# Side-chain replacements in a minibinder against a nucleotidyl transferase domain

A tyrosine stands beside a phenylalanine on one helix of the target, forming an aromatic patch near a leucine and several charged residues. The target is a polymerase nucleotidyl transferase domain-containing protein from unclassified Spirochaetota, and the binder has 86 residues. All structures and binding outcomes here come from computation rather than experiment.

Target sequence: MDKSIHQSLKDVFPFLKEKFGVSRIAVFGSTAKGAMMPDSDIDMVIEFEHPLGLEFYDLNRFLRNYLHRRVDILTPEGLKSIRSERIKRSIMESLIYV

Starting binder: MLSEEEILERLRELARRAREEGGDAVDPEEYPYRVEVERRPKYGVNRLVIYLPLTEEGLERLAAAIFEQSRLGVRSTVSMRVVRKQ

Structure prediction before any mutation:
């Protein structure tokens, strides 16, 4: 995993838990593989303690600003909804939890 | 790419249909609607599920969010339905 992104997420996790009800964060894709380019998106799976509302978009905007990169956030329900079982399994096998 | 106003008008239509399907027994301010947003990241199609009350402010905020996402290259397709409180 990209060490700078990993540390940034660790540093902000208490705030995400308090403000947004985040219970767990994982990354996948190029961030998880340590193959990030300067403008790579950060792909994440984020779990929440409550049913999700519009705060999802506030969280997305916060993380984009905080990490200075676009982020793509999946929920566990979103991950389960991916139609390709091959892609879904690939993501699940590549998850690195923060 | 749709404008924010075009997105909002489509959301208003979806909300009208969802209310009709939910009937008179559902107070939109007490019962969140299950909104499924089909997003197109590089890993294929995925679904975001959110719950929100079906108010004009809620629809305006959702339209703004979808528009912002589209400017970042994330397309959205939306469906709505009433979800009764558990």
């Amino acid at each position: 995993m990209d060490k700078s992104i990993h540390q940034s997420l660790k540093d902000v996790f208490p705030f995400l838990k308090e403000k947004f009800g985040v219970s767990r964060i994982a990354v996948f894709g190029s961030t998880a593989k340590g193959a990030m380019m300067p403008d790579s998106d950060i792909d994440m799976v984020i779990e929440f303690e409550h049913p999700l509302g519009l705060e999802f978009y506030d969280l997305n905007r916060f993380l984009r600003n905080y990490l200075h990169r676009r982020v793509d956030i999946l929920t566990p329900e979103g991950l389960k909804s991916i139609r390709s079982e091959r892609i879904k399994r690939s993501i699940m096998e590549s998850l690195i939890y923060v | 790419m749709l404008s924010e106003e075009e997105i909002l008008e489509r959301l208003r239509e979806l909300a009208r249909r969802a209310r009709e399907e939910g009937g008179d027994a559902v107070d939109p301010e007490e019962y969140p609607y299950r909104v499924e947003v089909e997003r197109r990241p590089k890993y294929g199609v995925n679904r975001l599920v959110i719950y929100l009350p079906l108010t004009e402010e809620g629809l305006e905020r959702l339209a703004a969010a979808i528009f912002e996402q589209s400017r970042l290259g994330v397309r959205s397709t939306v469906s709505m339905r009433v979800v009764r409180k558990q």

Every replacement is made in the binder. Each trial builds on, and is compared with, the current lead, which is initially the starting design.

## V26->E, P41->L and L72->Q

The V26->E, P41->L, L72->Q variant is dropped, as it is predicted to bind far worse. In the lead, loop residue V26 has no steady target contact, loop residue P41 grazes target D72, and L72 on helix 2 packs against target R70 and hydrogen-bonds to it through the backbone. The variant has no reliable pose. Lost nonpolar packing or a loosened loop could be responsible, but the replacements cannot be separated.

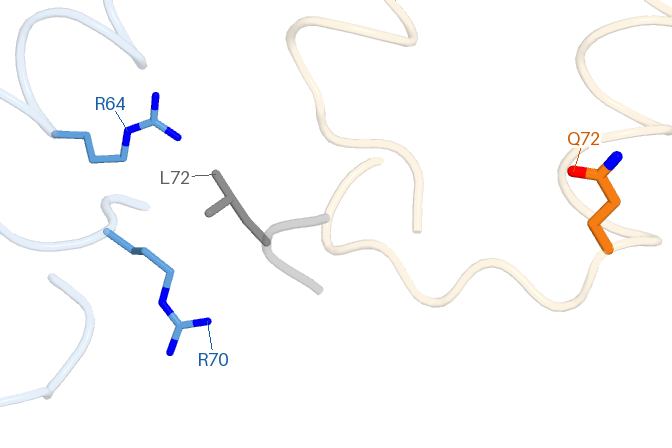
L72->Q near target R64 and R70, with the variant laid onto the earlier pose, the old side chain gray, the new one orange and target residues blue. Each close-up shows one of several predicted models, with close polar atoms joined by dashes; the text follows the consensus of the predictions, so the two can differ.

## V37->Q and Y43->L

With V37->Q and Y43->L, the binder is predicted to grip the target far worse. V37 on strand 1 only brushes target Y57, whereas the binder's loop residue Y43 packs against target F28, D43, I87 and I91. No dependable pose remains. Leucine may be too small to replace the ring, although the polar replacement at 37 could also contribute.

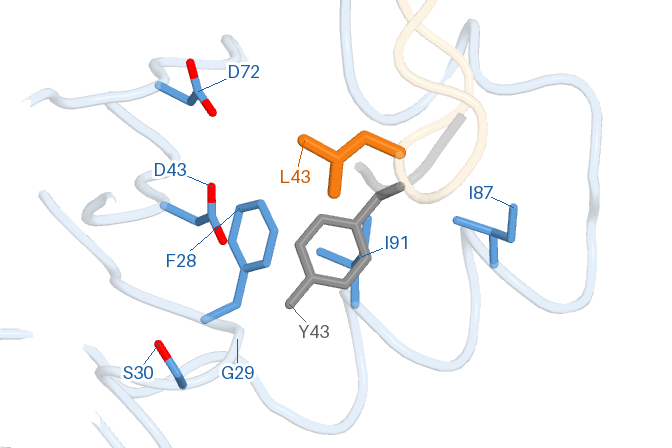
Y43->L with target F28, D43, I87 and I91.

## Y43->F and L62->A

For Y43->F with L62->A, predicted binding deteriorates sharply relative to the lead. Phenylalanine retains the ring that meets target F28, I87 and I91 but lacks the hydroxyl. Alanine removes most of a helix 2 side chain that rests on target L54. The pose becomes uncertain, and the paired change leaves open whether the hydroxyl matters.

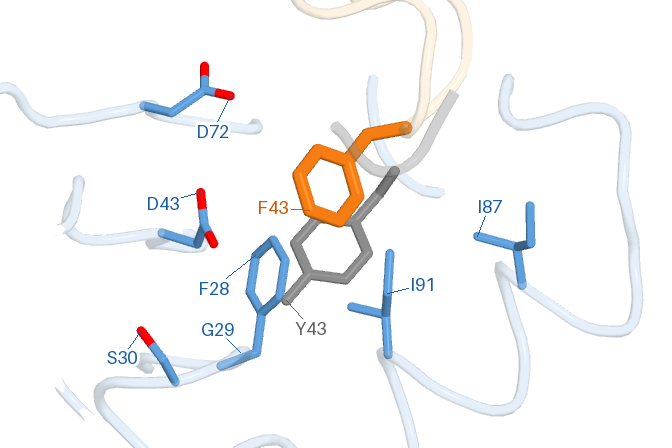
Y43->F with target F28, D43, I87 and I91.

## I50->V

The next trial considers I50->V, which worsens predicted binding. On strand 2, I50 packs against target G53, and valine touches both G53 and L54. The contacts therefore do not explain the decline. One possibility is that the shorter side chain fills the space beside the glycine less completely.

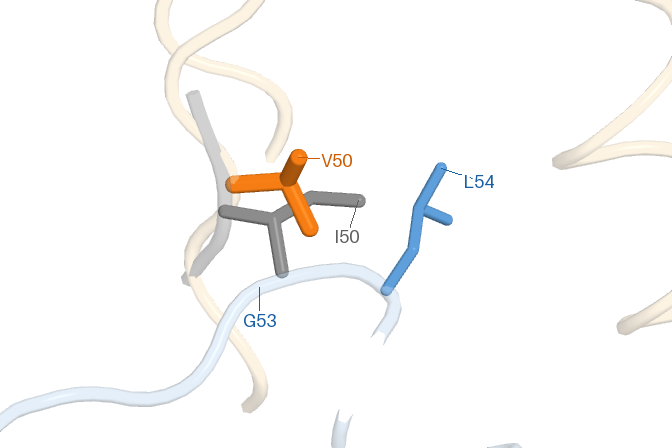
I50->V beside target G53 and L54, with the old binder laid onto the new pose.

## E38->D and Q69->A

The E38->D, Q69->A variant is set aside, with far weaker predicted binding. E38 on strand 1 has no regular target partner, while Q69 on helix 2 lies against target Y57. The variant cannot be placed with confidence. Alanine may leave the tyrosine less covered, and aspartate, which favors strands less than glutamate does, may disturb the binder's sheet.

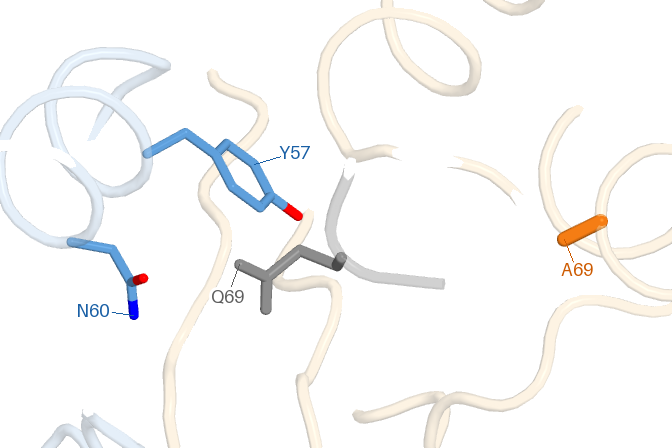
Q69->A near target Y57 and N60, with the variant laid onto the earlier pose.

## V49->K and A65->W

With V49->K and A65->W, the modelled grip is much poorer. V49 on strand 2 lightly touches target L52 and E77, and A65 on helix 2 packs against target Y57. No clear binding arrangement emerges. Tryptophan plausibly overfills a space that suits a methyl group, though the new charge on the strand is another candidate.

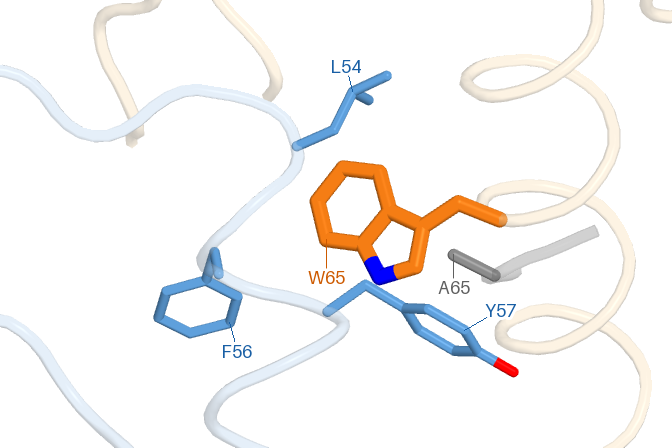
A65->W with target L54, F56 and Y57.

## R39->W

For R39->W, predicted binding falls far below that of the lead. R39 on strand 1 forms a salt bridge with target D72 and a hydrogen bond to the backbone of target I73. Tryptophan cannot supply the salt bridge and yields no reliable pose. Its large, rigid ring may fit poorly in the space available.

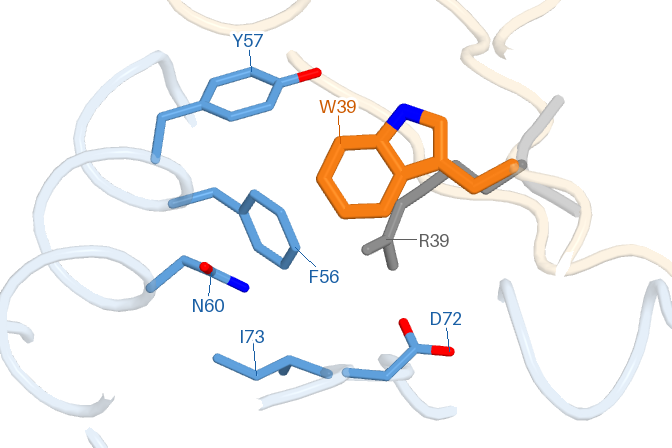
R39->W among target F56, Y57, N60, D72 and I73, with the variant laid onto the earlier pose.

## R39->L

The next trial considers R39->L, which improves predicted binding and becomes the current lead. Leucine gives up the polar bonds to target D72 and I73 and instead packs against target F56 and Y57. Elsewhere, binder Y43 gains contact with target I82, and binder L62 loses contact with target L54. The salt bridge is thus dispensable in the model. A compact nonpolar side chain appears to suit the aromatic patch, where tryptophan may be too bulky.

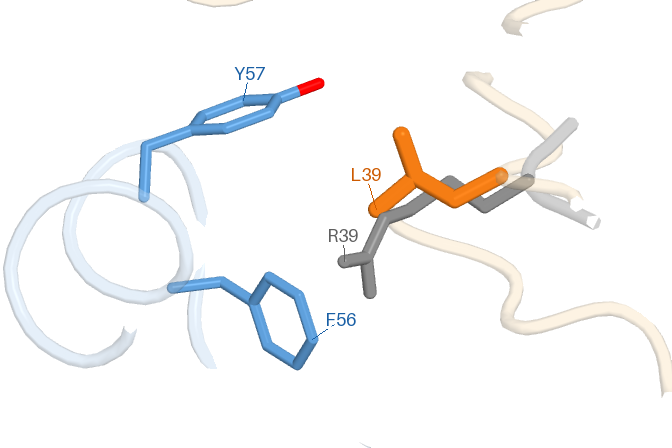
R39->L beside target F56 and Y57, with the old binder laid onto the new pose.

## L39->K, E68->V and L72->R

The L39->K, E68->V, L72->R variant is discarded, being predicted to bind far worse. Lysine puts a charge where L39 meets target F56 and Y57. On helix 2, valine removes the salt bridges from E68 to target R61 and R64, and arginine replaces a leucine that rests on target R70. The pose is unresolved. Together, the replacements make the binder more positive opposite several arginines, so repulsion is a plausible cause.

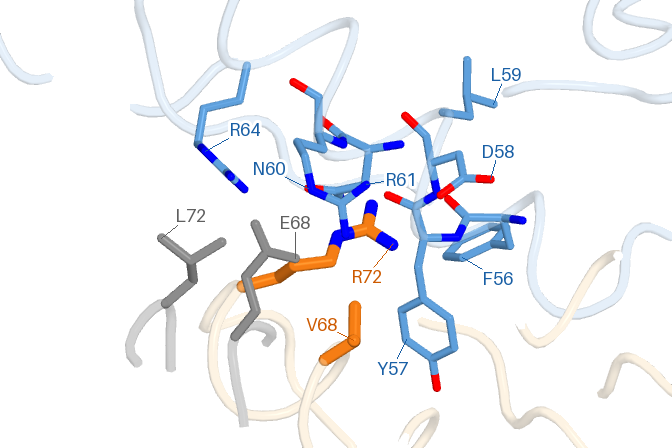
L72->R and E68->V with target residues including Y57, N60, R61 and R64.

## L39->M and K42->M

With L39->M and K42->M, the binder is expected to hold the target less well. M39 still packs against target F56 and Y57. In the loop, the salt bridge from K42 to target D43 disappears, and M42 makes a backbone hydrogen bond to target D72. The lost charge pair may explain the decline, although flexible methionine could also fit position 39 less well than leucine.

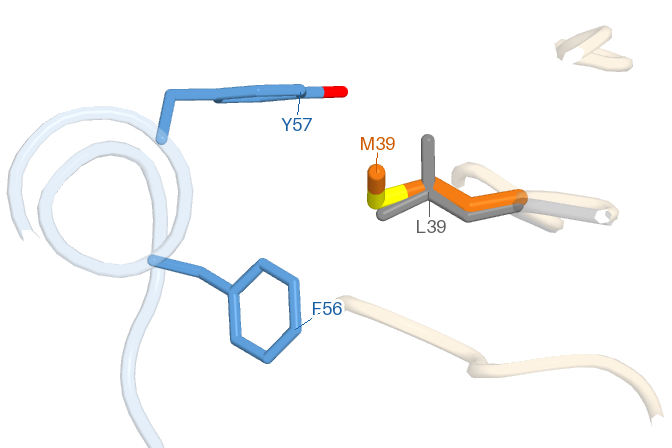
L39->M beside target F56 and Y57.

## V37->D, I50->V and A65->Q

For V37->D, I50->V and A65->Q together, predicted binding deteriorates severely. In the lead, V37 grazes target Y57, A65 packs against it, and I50 now contacts both target G53 and L54. The variant has no trustworthy pose. I50->V was unfavorable alone, and the added charge and bulk near the tyrosine may compound its effect.

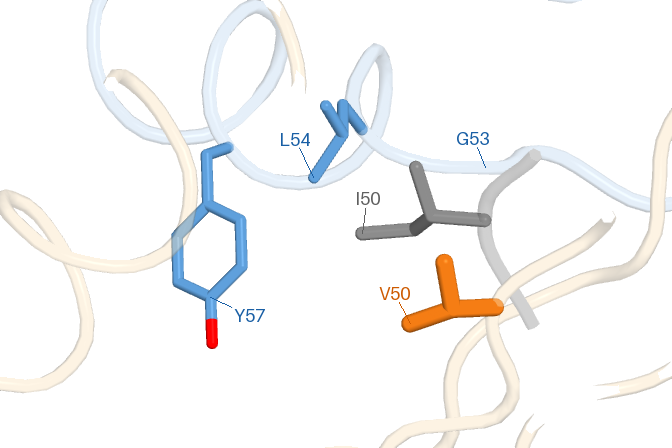
I50->V with target G53, L54 and Y57.

## P28->A and P32->V

The next trial considers P28->A with P32->V, which strengthens predicted binding and gives a new lead. Neither position contacts the target steadily, before or after, so contacts do not account for the gain. Position 28 lies in a loop and position 32 on strand 1. Replacing proline restores a backbone amide hydrogen, and valine favors strands, so the binder's own fold may benefit.

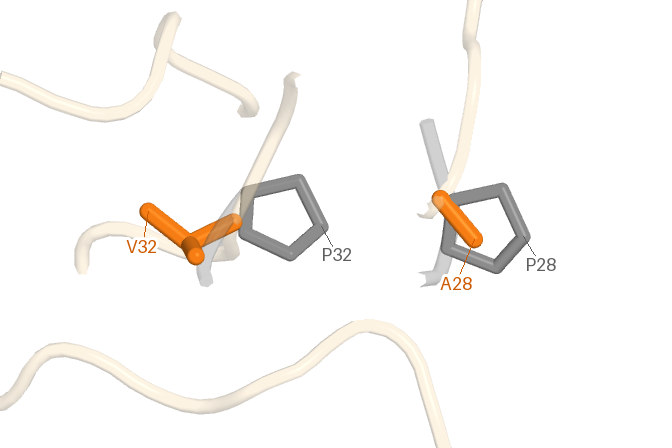
P28->A and P32->V, with no target residue close enough to be drawn.

## L39->E, T55->D and Q69->F

The L39->E, T55->D, Q69->F variant is not retained, as its predicted binding is far weaker. L39 packs against target F56 and Y57, Q69 also meets Y57, and loop residue T55 has no lasting target contact. No convincing pose is found. Glutamate seems ill suited to the aromatic patch, especially with target D72 nearby, and phenylalanine may crowd the tyrosine, but neither is tested alone.

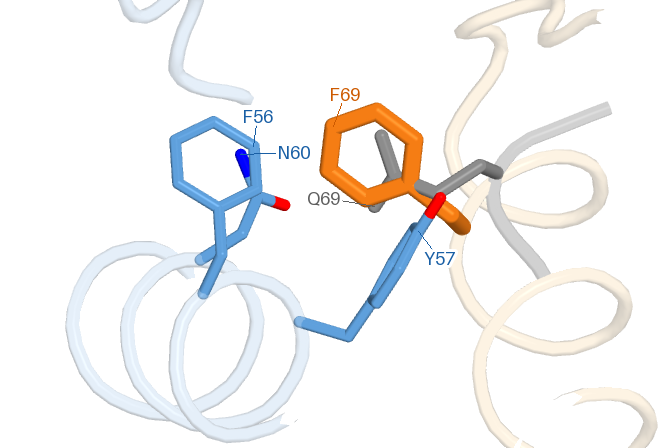
Q69->F with target F56, Y57 and N60.

## E36->I, R40->Y and R71->E

With E36->I, R40->Y and R71->E, the binder is predicted to grip better, and all three are carried forward. The positions lie on strand 1, in a loop and on helix 2, respectively. None has steady target contact in either design, so the interface offers no direct explanation. Isoleucine may stabilize the strand, and the lower net charge may suit the target's arginines.

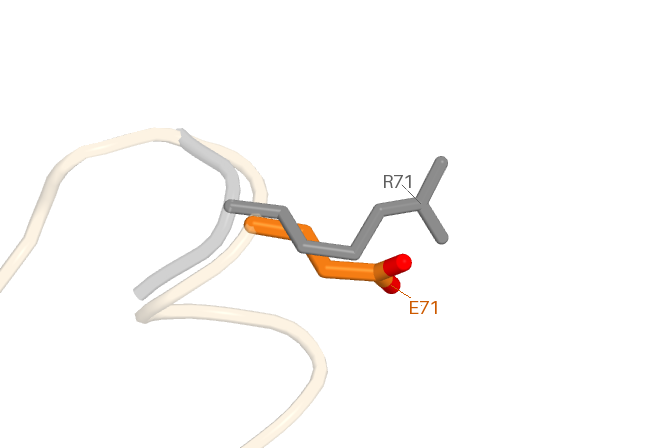
R71->E, with no target residue near enough to be drawn.

## V45->A, I50->M and R61->L

For V45->A, I50->M and R61->L, predicted binding declines relative to the lead. On strand 2, A45 keeps the backbone hydrogen bond to target S81, and M50 keeps the packing on target G53 and L54. Binder position 61, on helix 2, loses a marginal contact with L54. These small differences explain little, though removing two beta-branched residues may weaken the strand.

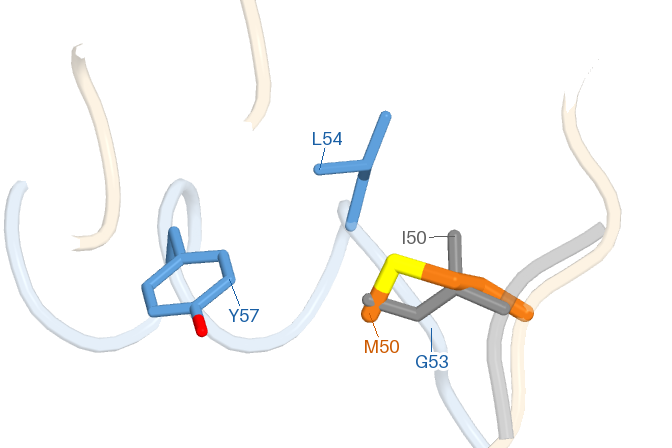
I50->M with target G53, L54 and Y57.

## N46->D, A65->F and G73->Y

The next trial considers N46->D, A65->F and G73->Y, which together greatly worsen predicted binding. N46 on strand 2 hydrogen-bonds to the backbone of target I73 and T75, bonds to the T75 side chain, and packs against L74 and T75. Binder A65 meets target Y57, while the binder's loop residue G73 has no steady partner. The variant lacks a dependable pose. Aspartate cannot donate hydrogen bonds as asparagine does, and either new ring could cause crowding.

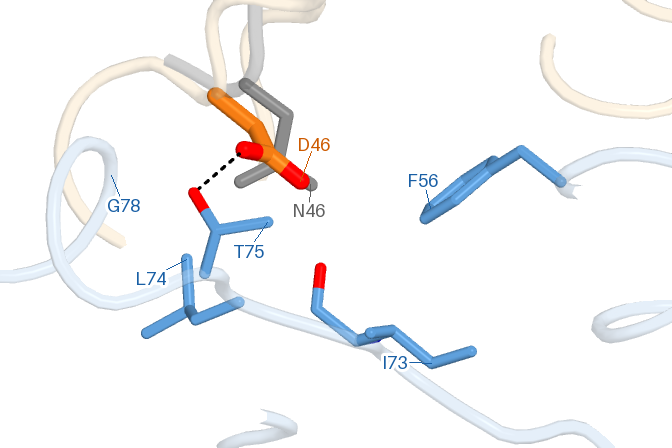
N46->D with target F56, I73, L74, T75 and G78.

## L48->H and I66->V

The L48->H, I66->V variant is dropped, with much weaker predicted binding. L48 on strand 2 packs against target F56 and Y57, whereas histidine retains only F56. Position 66 on helix 2 grazes Y57 in both designs. Binder R61 gains packing on target L54, and binder N46 loses packing on target T75. A polar ring at the aromatic patch is the likelier cause, although I66->V is not excluded.

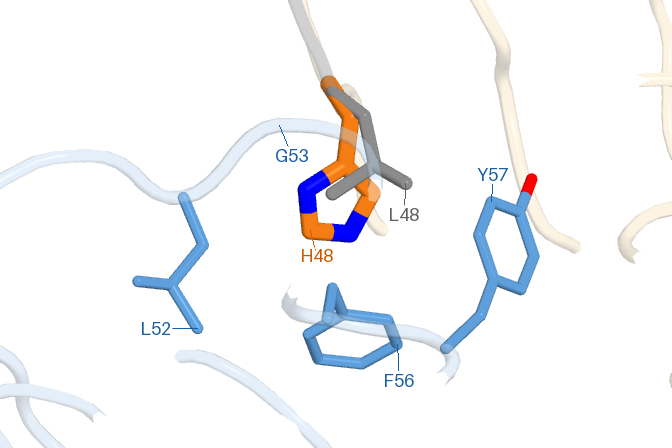
L48->H with target L52, G53, F56 and Y57.

## The final design

The best design carries P28->A, P32->V, E36->I, R39->L, R40->Y and R71->E. It is predicted to bind far better than the starting design, with a confidently modelled interface. Of the six replaced positions, only 39 contacts the target steadily.

Final binder: MLSEEEILERLRELARRAREEGGDAVDAEEYVYRVIVELYPKYGVNRLVIYLPLTEEGLERLAAAIFEQSELGVRSTVSMRVVRKQ

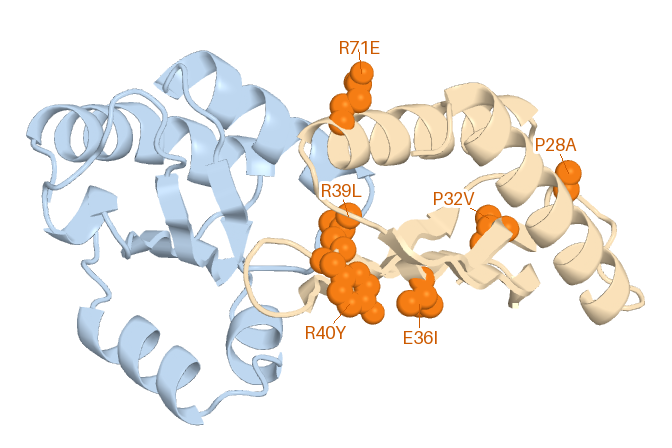
The final complex, with the target pale blue, the binder pale orange and side chains that differ from the start shown as orange spheres.

## What the predictions favor

The predictions favor compact nonpolar side chains against target F56 and Y57, supplied by binder L39 and L48, with A65 and Q69 also covering the tyrosine. Binder I50 and L52 extend this surface to target L54, and isoleucine is preferred to valine at 50. In the loop, binder Y43 provides an aromatic ring for target F28, I82, I87 and I91.

Polar contacts surround this packing. The favored design pairs positive K42 with target D43 and negative E68 with target R61 and R64, beside nonpolar L72 on target R64 and R70. The neutral amide of binder N46 bonds to target I73 and T75, and the backbone of V45 bonds to target S81. Away from the interface, the gains are consistent with strand-favoring residues and less positive charge.

The predictions argue against tryptophan or valine in place of the favored residues at 39 and 50, respectively. They also caution against lysine or glutamate at 39, histidine at 48, larger residues at 65, replacing Y43 or N46, and removing the charges at 42 and 68. Those cautions are less certain because each comes from variants with several replacements.